Nanobody design against an Acanthamoeba ADF-H domain

The target was an ADF-H (actin-depolymerizing factor homology) domain-containing protein from Acanthamoeba castellanii. The site lay along an exposed β-strand, with helices and loops around it. Every structure and binding outcome described here was computed rather than measured.

Target sequence: MSIVSGTGAVHLTDDVRSAVVAVSKRYHFTTTTSASDNSPLFVPFCTLKFVDGKQSCLTIDTVSATTPASSSSSDSGSEMAAATWESLVASLPRDQCRMAVAQMPWRAHADGVVRSRLVFILWAPEATSTKERMVASMFAKGAKGLIDQWGAGMSLPIQAAGVDDLALEDVEDKIRAKATVK

Starting nanobody, 125 residues: QVQLVETGGGLVQTGGSLRLSCKASGRTFNIAAIGWFRQAPGKERDFVAKIIIVVDIKTYADSVKGRFTISRDNASNMVYLLMNNLKPEDTAVYYCAAFTGGVVTSSNRGEFNYWGQGTQVTVSS

This is the structural model for those sequences.
Amino acid sequence: MSIVSGTGAVHLTDDVRSAVVAVSKRYHFTTTTSASDNSPLFVPFCTLKFVDGKQSCLTIDTVSATTPASSSSSDSGSEMAAATWESLVASLPRDQCRMAVAQMPWRAHADGVVRSRLVFILWAPEATSTKERMVASMFAKGAKGLIDQWGAGMSLPIQAAGVDDLALEDVEDKIRAKATVK
Amino acid sequence: QVQLVETGGGLVQTGGSLRLSCKASGRTFNIAAIGWFRQAPGKERDFVAKIIIVVDIKTYADSVKGRFTISRDNASNMVYLLMNNLKPEDTAVYYCAAFTGGVVTSSNRGEFNYWGQGTQVTVSS
Repeated sequence: MSIVSGTGAVHLTDDVRSAVVAVSKRYHFTTTTSASDNSPLFVPFCTLKFVDGKQSCLTIDTVSATTPASSSSSDSGSEMAAATWESLVASLPRDQCRMAVAQMPWRAHADGVVRSRLVFILWAPEATSTKERMVASMFAKGAKGLIDQWGAGMSLPIQAAGVDDLALEDVEDKIRAKATVK
Repeated sequence: QVQLVETGGGLVQTGGSLRLSCKASGRTFNIAAIGWFRQAPGKERDFVAKIIIVVDIKTYADSVKGRFTISRDNASNMVYLLMNNLKPEDTAVYYCAAFTGGVVTSSNRGEFNYWGQGTQVTVSS
């Protein structure tokens, strides 16, 4: 399925759709039941890469799979989020562009309740060519549009040129700035 | 702790078919991906196919695309490799491997941390 946005049509493979649907599920972050040994895996993030030789086509690069018990040693969704976020950032190559979709837990200051927000990342690091960054930027809006359609909601867009742009606290602040309960 | 047991290997004629099975036991709920690898005598272990369980995404080595199909049966903790149109160069020991948790890449490189004992597949001319 392709949606033309801005200057170009973008194609996302069926695997991307499957991964985005899995990332968009929020049930692992909103459940109050204690995790059990047989809790199902959930998918906190996936990353997308351009198909070699096809600048307008994106496919799956990575998929994260974890359980609540295996991803955190505390009662805080924010601390589970830190380990997951670290894994996402580690999966991004310094010399190639990527897009990413992540279900990001965050804690509101006002009530201390852990919530989640779907985040879309355009990773366009400085070590990539100007052409590659331009191509990635050209297709990002269309890709986000399809991802938002499949995830049934508006993801928070983030553009990053380096790891410093993806500091967890900064991302949490961006989420909080757009939230009703802060 | 995950244990993997392969079955279904054997001797088959060129052009024939085999279905390999991988039975996972132990703490299987934590398995994010199952893969098949093969090793011919004197060669390094090669990637054949994998399935990312949680999203049902399947990838194949170029040498087996269109001939091999990976599938799973959730109810029995079984993963299968259906091998059609077998060739003498498919002769190898086939290994099942599992990855428990973390990040699974689309690449065919090893992030797999549990391995079976292997099953021999021999394709005669």

Numbering runs sequentially along each chain, with no antibody scheme. Each round made substitutions in the parent, the best design up to that point, and was judged against it.

Round 1. N30L/V55W is worth a look because it was predicted to impair binding severely. In the parent, Asn30 of CDR1 only grazed target Leu41 and Thr67, while Val55 of CDR2 rested against target Val63. The variant could not be placed reliably. An indole may be too large for that valine's space, though the leucine could also have contributed.

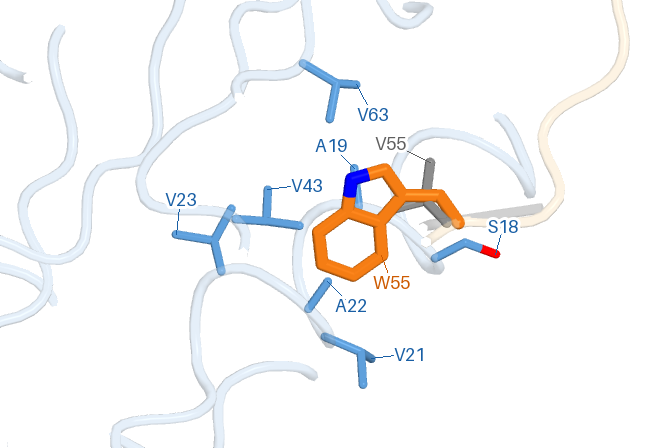
V55W laid onto the parent's pose near target Ala19, Ala22, Val43 and Val63, with the old side chain gray, the new one orange and target residues blue. Dashes in these pictures mark polar contacts in a single prediction; the text counts only contacts that most of the models share.

Round 2. In summary, F29Y/I52N/G102R was a large predicted setback. Phe29 in CDR1 had lain against target Asp37 and Asn38; tyrosine only brushed Leu41 and Thr67. In CDR2, polar Asn52 gave up most of isoleucine's contact with target Val63, a plausible hydrophobic cost. Arg102 in CDR3 kept the backbone hydrogen bond to target Ala65 and added a bond to Thr84, which did not rescue the set.

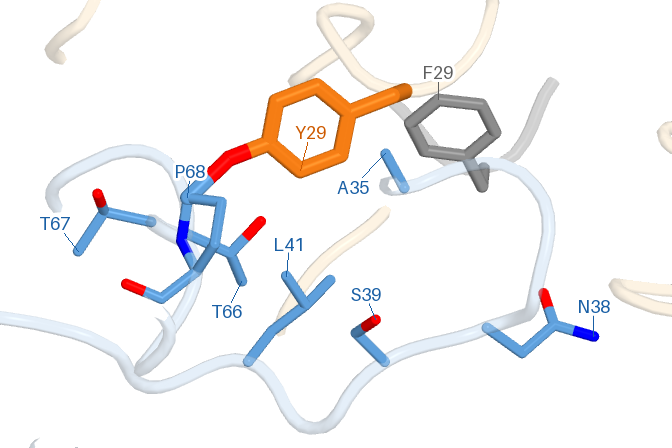
F29Y with target Asn38, Leu41, Thr67 and Pro68.

Round 3. If I had to sum up the prediction for V54Y/S106W, it would be much worse. Val54 in CDR2 had met target Leu41 and Val43, and Ser106 in CDR3 had hydrogen-bonded to target Lys49 and the backbone of Ile60 and Asp61. No dependable pose emerged, perhaps because one or both aromatic rings crowded the interface.

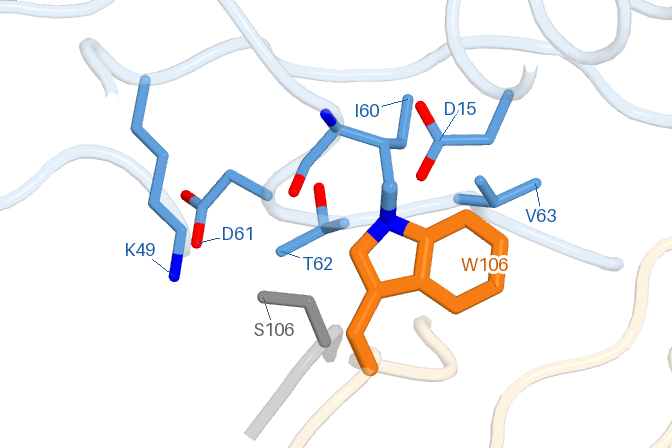
S106W with target Lys49, Ile60 and Asp61.

Round 4. V103F/V104S/T105Y deserves a look because it sharply weakened predicted binding. This stretch of CDR3 had run along the target strand: Val103 against Phe45 and Thr62, Val104 backbone-bonded to Val63, and Thr105 against Thr62. The modelled complex became uncertain. All three original residues were β-branched and favor an extended chain, so replacing them together may have undermined the pairing.

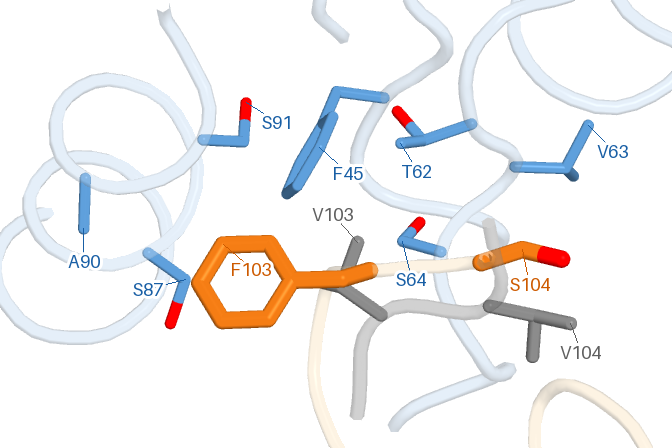
V103F/V104S with target Phe45, Thr62, Val63 and Ser64.

Round 5. The summary for G101W/V103W was a major setback in predicted binding. The parent's Gly101 had only skimmed target Ala65, and its Val103 had fitted against target Phe45 and Thr62. Again there was no trustworthy pose, suggesting that this part of CDR3 lacked room for two tryptophans.

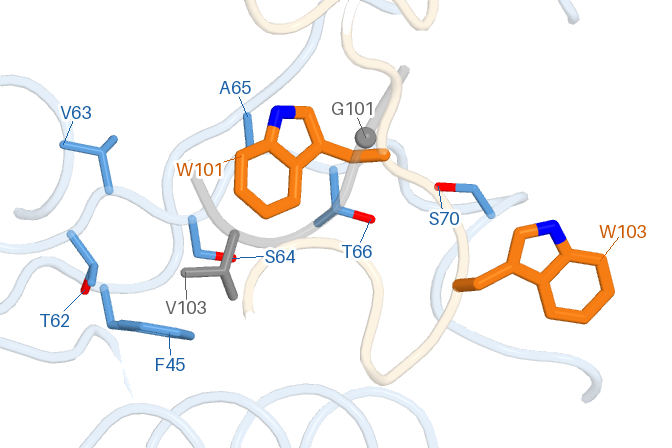
G101W/V103W laid onto the parent's pose, with target Phe45, Thr62, Ala65 and Thr66.

Round 6. In a word, the prediction for N30G/V104I/S106I was better. Ile106 surrendered serine's side-chain hydrogen bonds but kept the backbone bond to target Asp61 and lay against Ile60 and Asp61. Ile104 preserved the bond to target Val63, and Gly30 stayed as peripheral as asparagine had been. In CDR2, Val54 gained target Ala65 and Val55 gained Ala19. Hydrophobic cover over the paired strands may have outweighed the lost polar bonds. This became the parent.

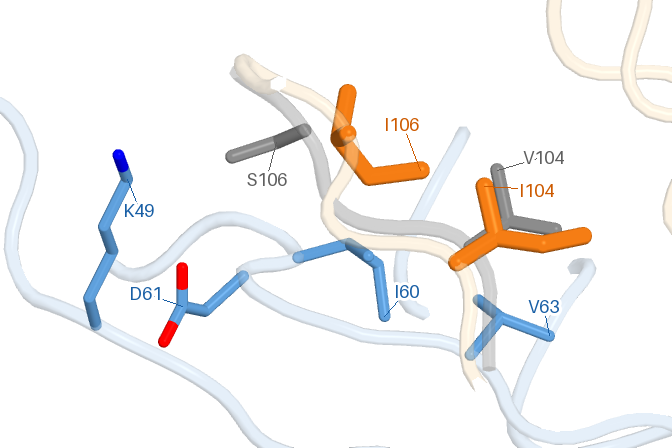
V104I/S106I with target Lys49, Ile60, Asp61 and Val63.

Round 7. V54A/G101S/I106L merits attention because it reduced predicted binding. Shortening binder Val54 lost target Val43 and Ala65, leaving Leu41. Leu106 kept its backbone bond and target Ile60 but no longer lay against Asp61. Ser101 picked up target Thr66, apparently too little to offset the thinner packing elsewhere.

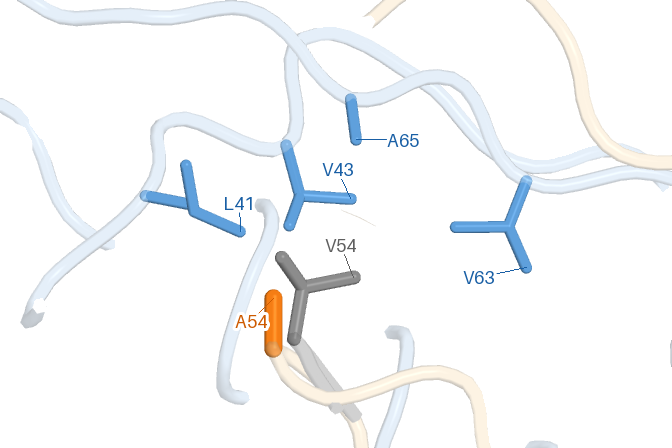
V54A with target Leu41, Val43, Val63 and Ala65.

Round 8. Overall, F29Y/I31W/S107A was a predicted improvement. Binder residue 29 moved from target Asp37 to Pro40 and Pro68, whose rings make good partners for an aromatic. Trp31, like isoleucine, only grazed target Leu41. Ala107 dropped a faint contact with target Lys49, and Ile106 lost its packing against Asp61. Tyrosine had not reached those prolines in round 2, so its effect probably depended on the accompanying residues. All three substitutions were carried forward.

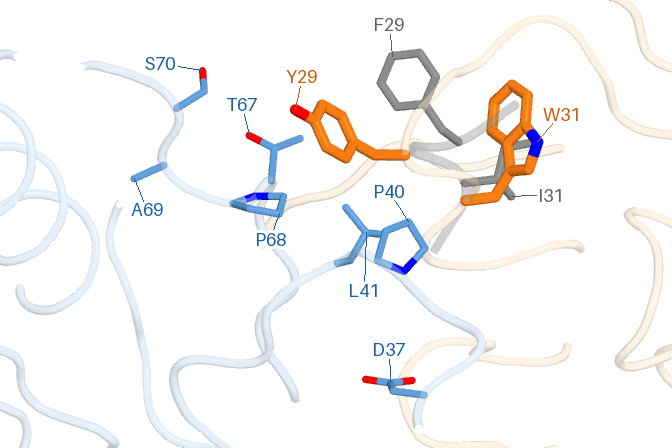
F29Y/I31W with target Asp37, Pro40, Leu41 and Pro68.

Round 9. Put briefly, Y29F/W31I/I104V was predicted to be far worse. Phe29 left the target prolines for Ala35, and Ile31 made no lasting contact. Val104 kept its backbone bond to target Val63, while binder Val55 lost Ala19 and Ile106 regained packing against Asp61. These reversions suggested that at least one of the replaced residues mattered, without showing which.

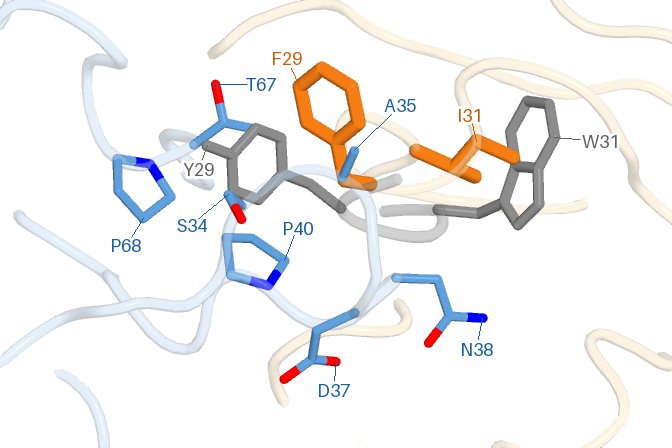
Y29F/W31I with target Ala35, Asp37, Pro40 and Pro68.

Round 10. T105P/I106F is worth examining because it impaired predicted binding. Pro105 retained little of threonine's contact with target Thr62, and proline generally fits poorly within a strand. Phe106 kept target Ile60 and the Asp61 backbone bond and also reached Asp15, while binder Ile57 gained Ser18. The extra contacts did not make up the deficit.

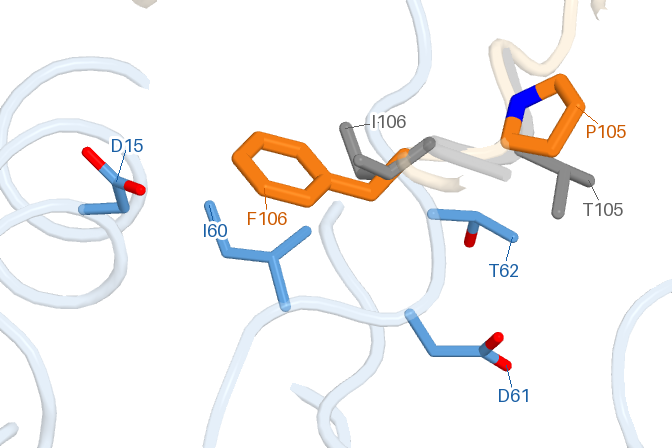
T105P/I106F with target Asp15, Ile60, Asp61 and Thr62.

Round 11. The verdict on Y29E/I57Y/I106Y was a large predicted setback. No reliable pose remained. Glutamate removed the binder's ring from target Pro40 and Pro68 and introduced negative charge near Asp37. The tyrosines added bulk where Ile57 in CDR2 had met target Asp15 and Ile106 had met Ile60. Any of these could have been responsible.

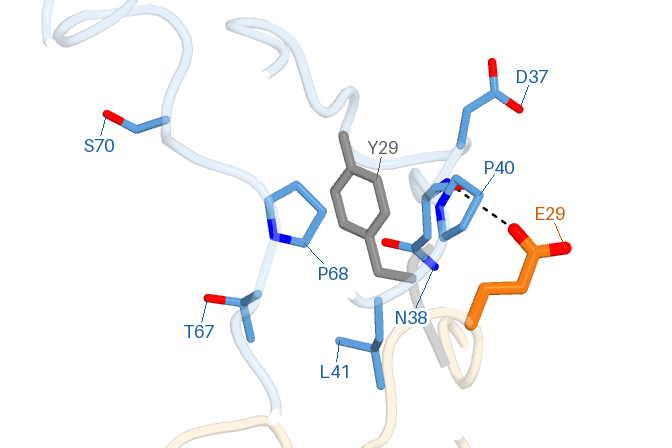
Y29E with target Asp37, Pro40 and Pro68.

Round 12. Summed up, I57V/G102A/I106E was much worse in the prediction. The variant had no convincing placement. Glu106 would put a carboxylate beside target Ile60 and acidic Asp61, probably an unfavorable setting. The substitutions also shortened the side chain facing target Asp15 and restricted the backbone bonded to Ala65, so charge need not be the whole explanation.

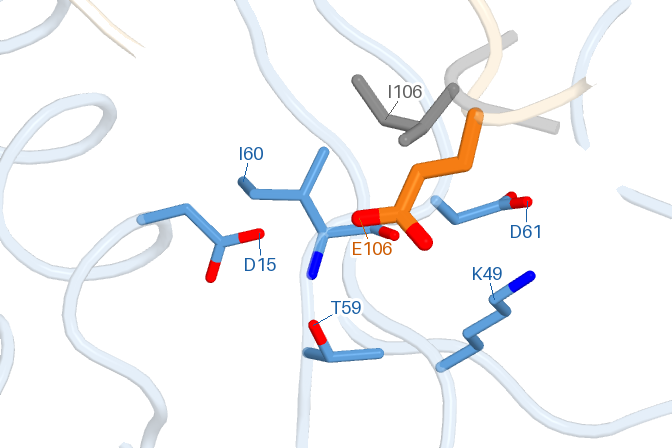
I106E with target Asp15, Lys49, Ile60 and Asp61.

Round 13. T28Y/V55I repays a look because it greatly impaired predicted binding. Residue 28 in CDR1 had no persistent target contact before or after. Ile55 kept valine's contacts with target Ala19 and Val63 and added Ser18. The contacts do not explain this loss.

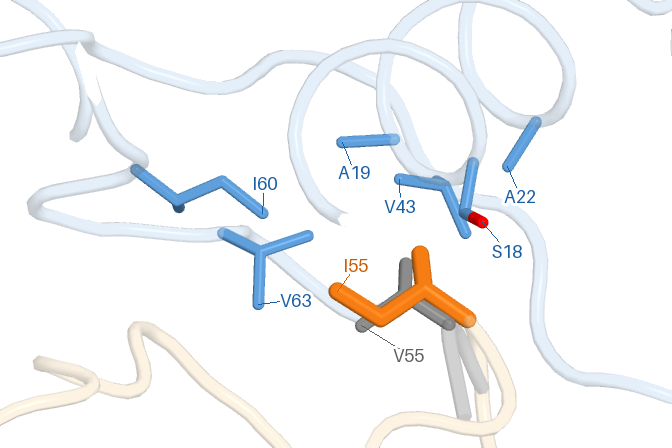
V55I with target Ser18, Ala19 and Val63.

Round 14. In summary, Y29H/G30L/I104V was a steep predicted setback. His29 left target Pro40 and Pro68 for Asp37 and Asn38, hydrogen-bonding to the Asp37 backbone. Leu30 made only glancing contact with target Leu41 and Thr67, where glycine had made no steady contact, and Val104 kept its backbone bond. As in round 9, leaving the prolines coincided with shortening residue 104, so the two effects could not be separated.

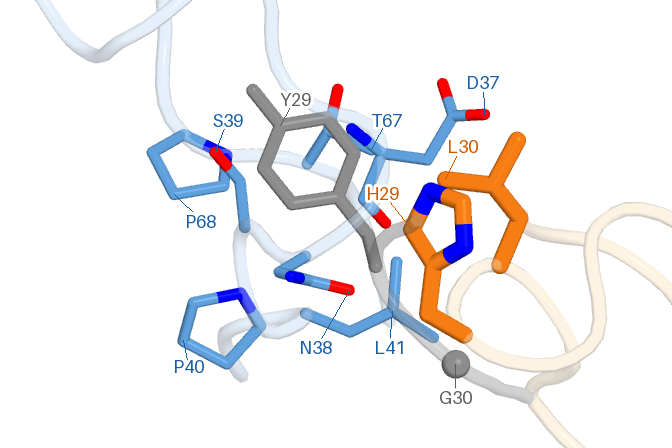
Y29H/G30L with target Asp37, Asn38, Pro40, Leu41 and Pro68.

Round 15. One word for the predicted effect of W31F/F99I would be better. Phe31 only brushed target Asn38 and Leu41, much as tryptophan had brushed Leu41, and residue 99 in CDR3 had no steady target contact in either form. Binder Tyr29, however, gained target Ser39 and Leu41. The benefit was therefore probably indirect, through the seating of CDR1. This became the parent.

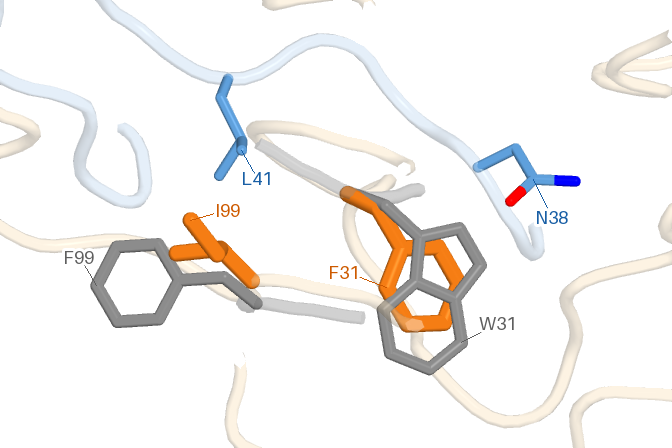
W31F/F99I with target Asn38 and Leu41.

Round 16. R27K/F31A/I106G is worth a look because it cut predicted binding heavily. In CDR1, Lys27 lost the backbone hydrogen bond that arginine had made to target Asp37, and Ala31 only grazed Leu41. Gly106 lost target Ile60, Val63 and the Asp61 backbone bond. The pose shifted, and binder Tyr29 came away from Ser39, Leu41 and Thr67. Both loops seemed to lose their hold.

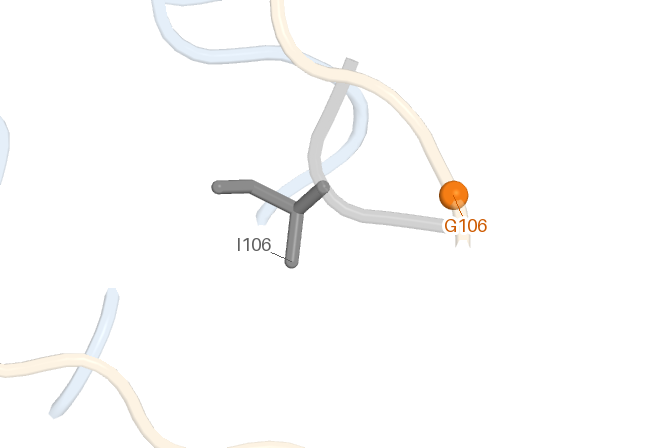
I106G with the parent laid onto the new pose, and no target residue close enough to draw.

Round 17. On balance, R27L/Y29L/G30S was a predicted setback. Leu27 lost the bond to target Asp37, and Leu29 held none of tyrosine's contacts with Ser39, Leu41, Thr67 and Pro68. Ser30 still hydrogen-bonded to the target Ser39 backbone, as glycine did in this parent, and added contact with Leu41. That apparently could not replace the ring and the Asp37 bond.

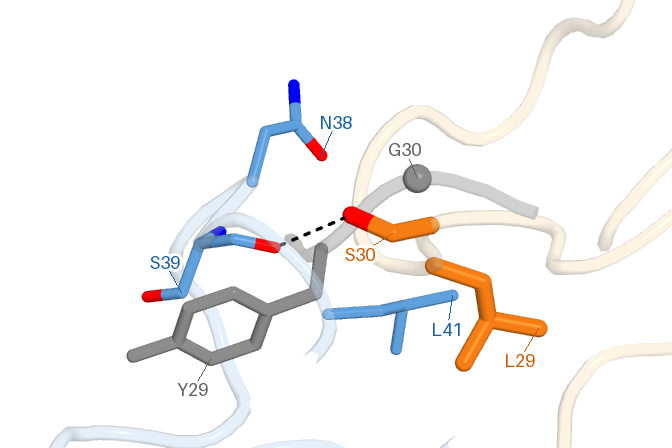
Y29L/G30S with the parent laid onto the new pose, beside target Asn38, Ser39 and Leu41.

The best design came from round 15 and carried F29Y/N30G/I31F/F99I/V104I/S106I/S107A relative to the start. Its predicted binding was far better than the starting nanobody's, and its interface was modelled with confidence.

Final sequence: QVQLVETGGGLVQTGGSLRLSCKASGRTYGFAAIGWFRQAPGKERDFVAKIIIVVDIKTYADSVKGRFTISRDNASNMVYLLMNNLKPEDTAVYYCAAITGGVITIANRGEFNYWGQGTQVTVSS

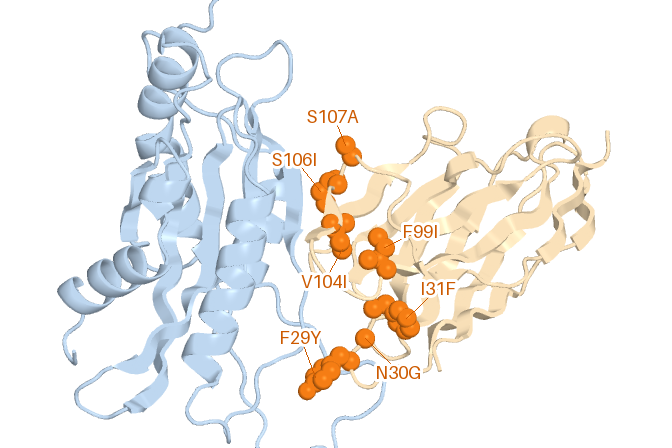
The final complex, with the target pale blue, the binder pale orange and the side chains that differ from the start as orange spheres.

The predictions favor an extended CDR3 paired with the target strand, with backbone bonds from binder Gly102, Ile104 and Ile106 to target Ala65, Val63 and Asp61. They favor β-branched side chains along it: Val103 against target Phe45 and Thr62, Thr105 against Thr62, and Ile106 against Ile60 and Val63. In CDR2 they favor compact aliphatics, with Val54 against target Leu41, Val43 and Ala65, Val55 against Ala19 and Val63, and Ile57 beside Asp15. In CDR1 they favor Tyr29 among target Ser39, Leu41, Thr67 and Pro68, flanked by Arg27 bonded to Asp37 and Gly30 bonded to Ser39, with phenylalanine at 31 perhaps supporting the loop.

They disfavor large aromatics at binder positions 54, 55, 57 and 103, proline at 105, anything tried in place of Ile106, and giving up Tyr29 once it is seated. Every round changed several residues, so these preferences remain inferences from combinations, and added contacts alone were no guarantee of better predicted binding.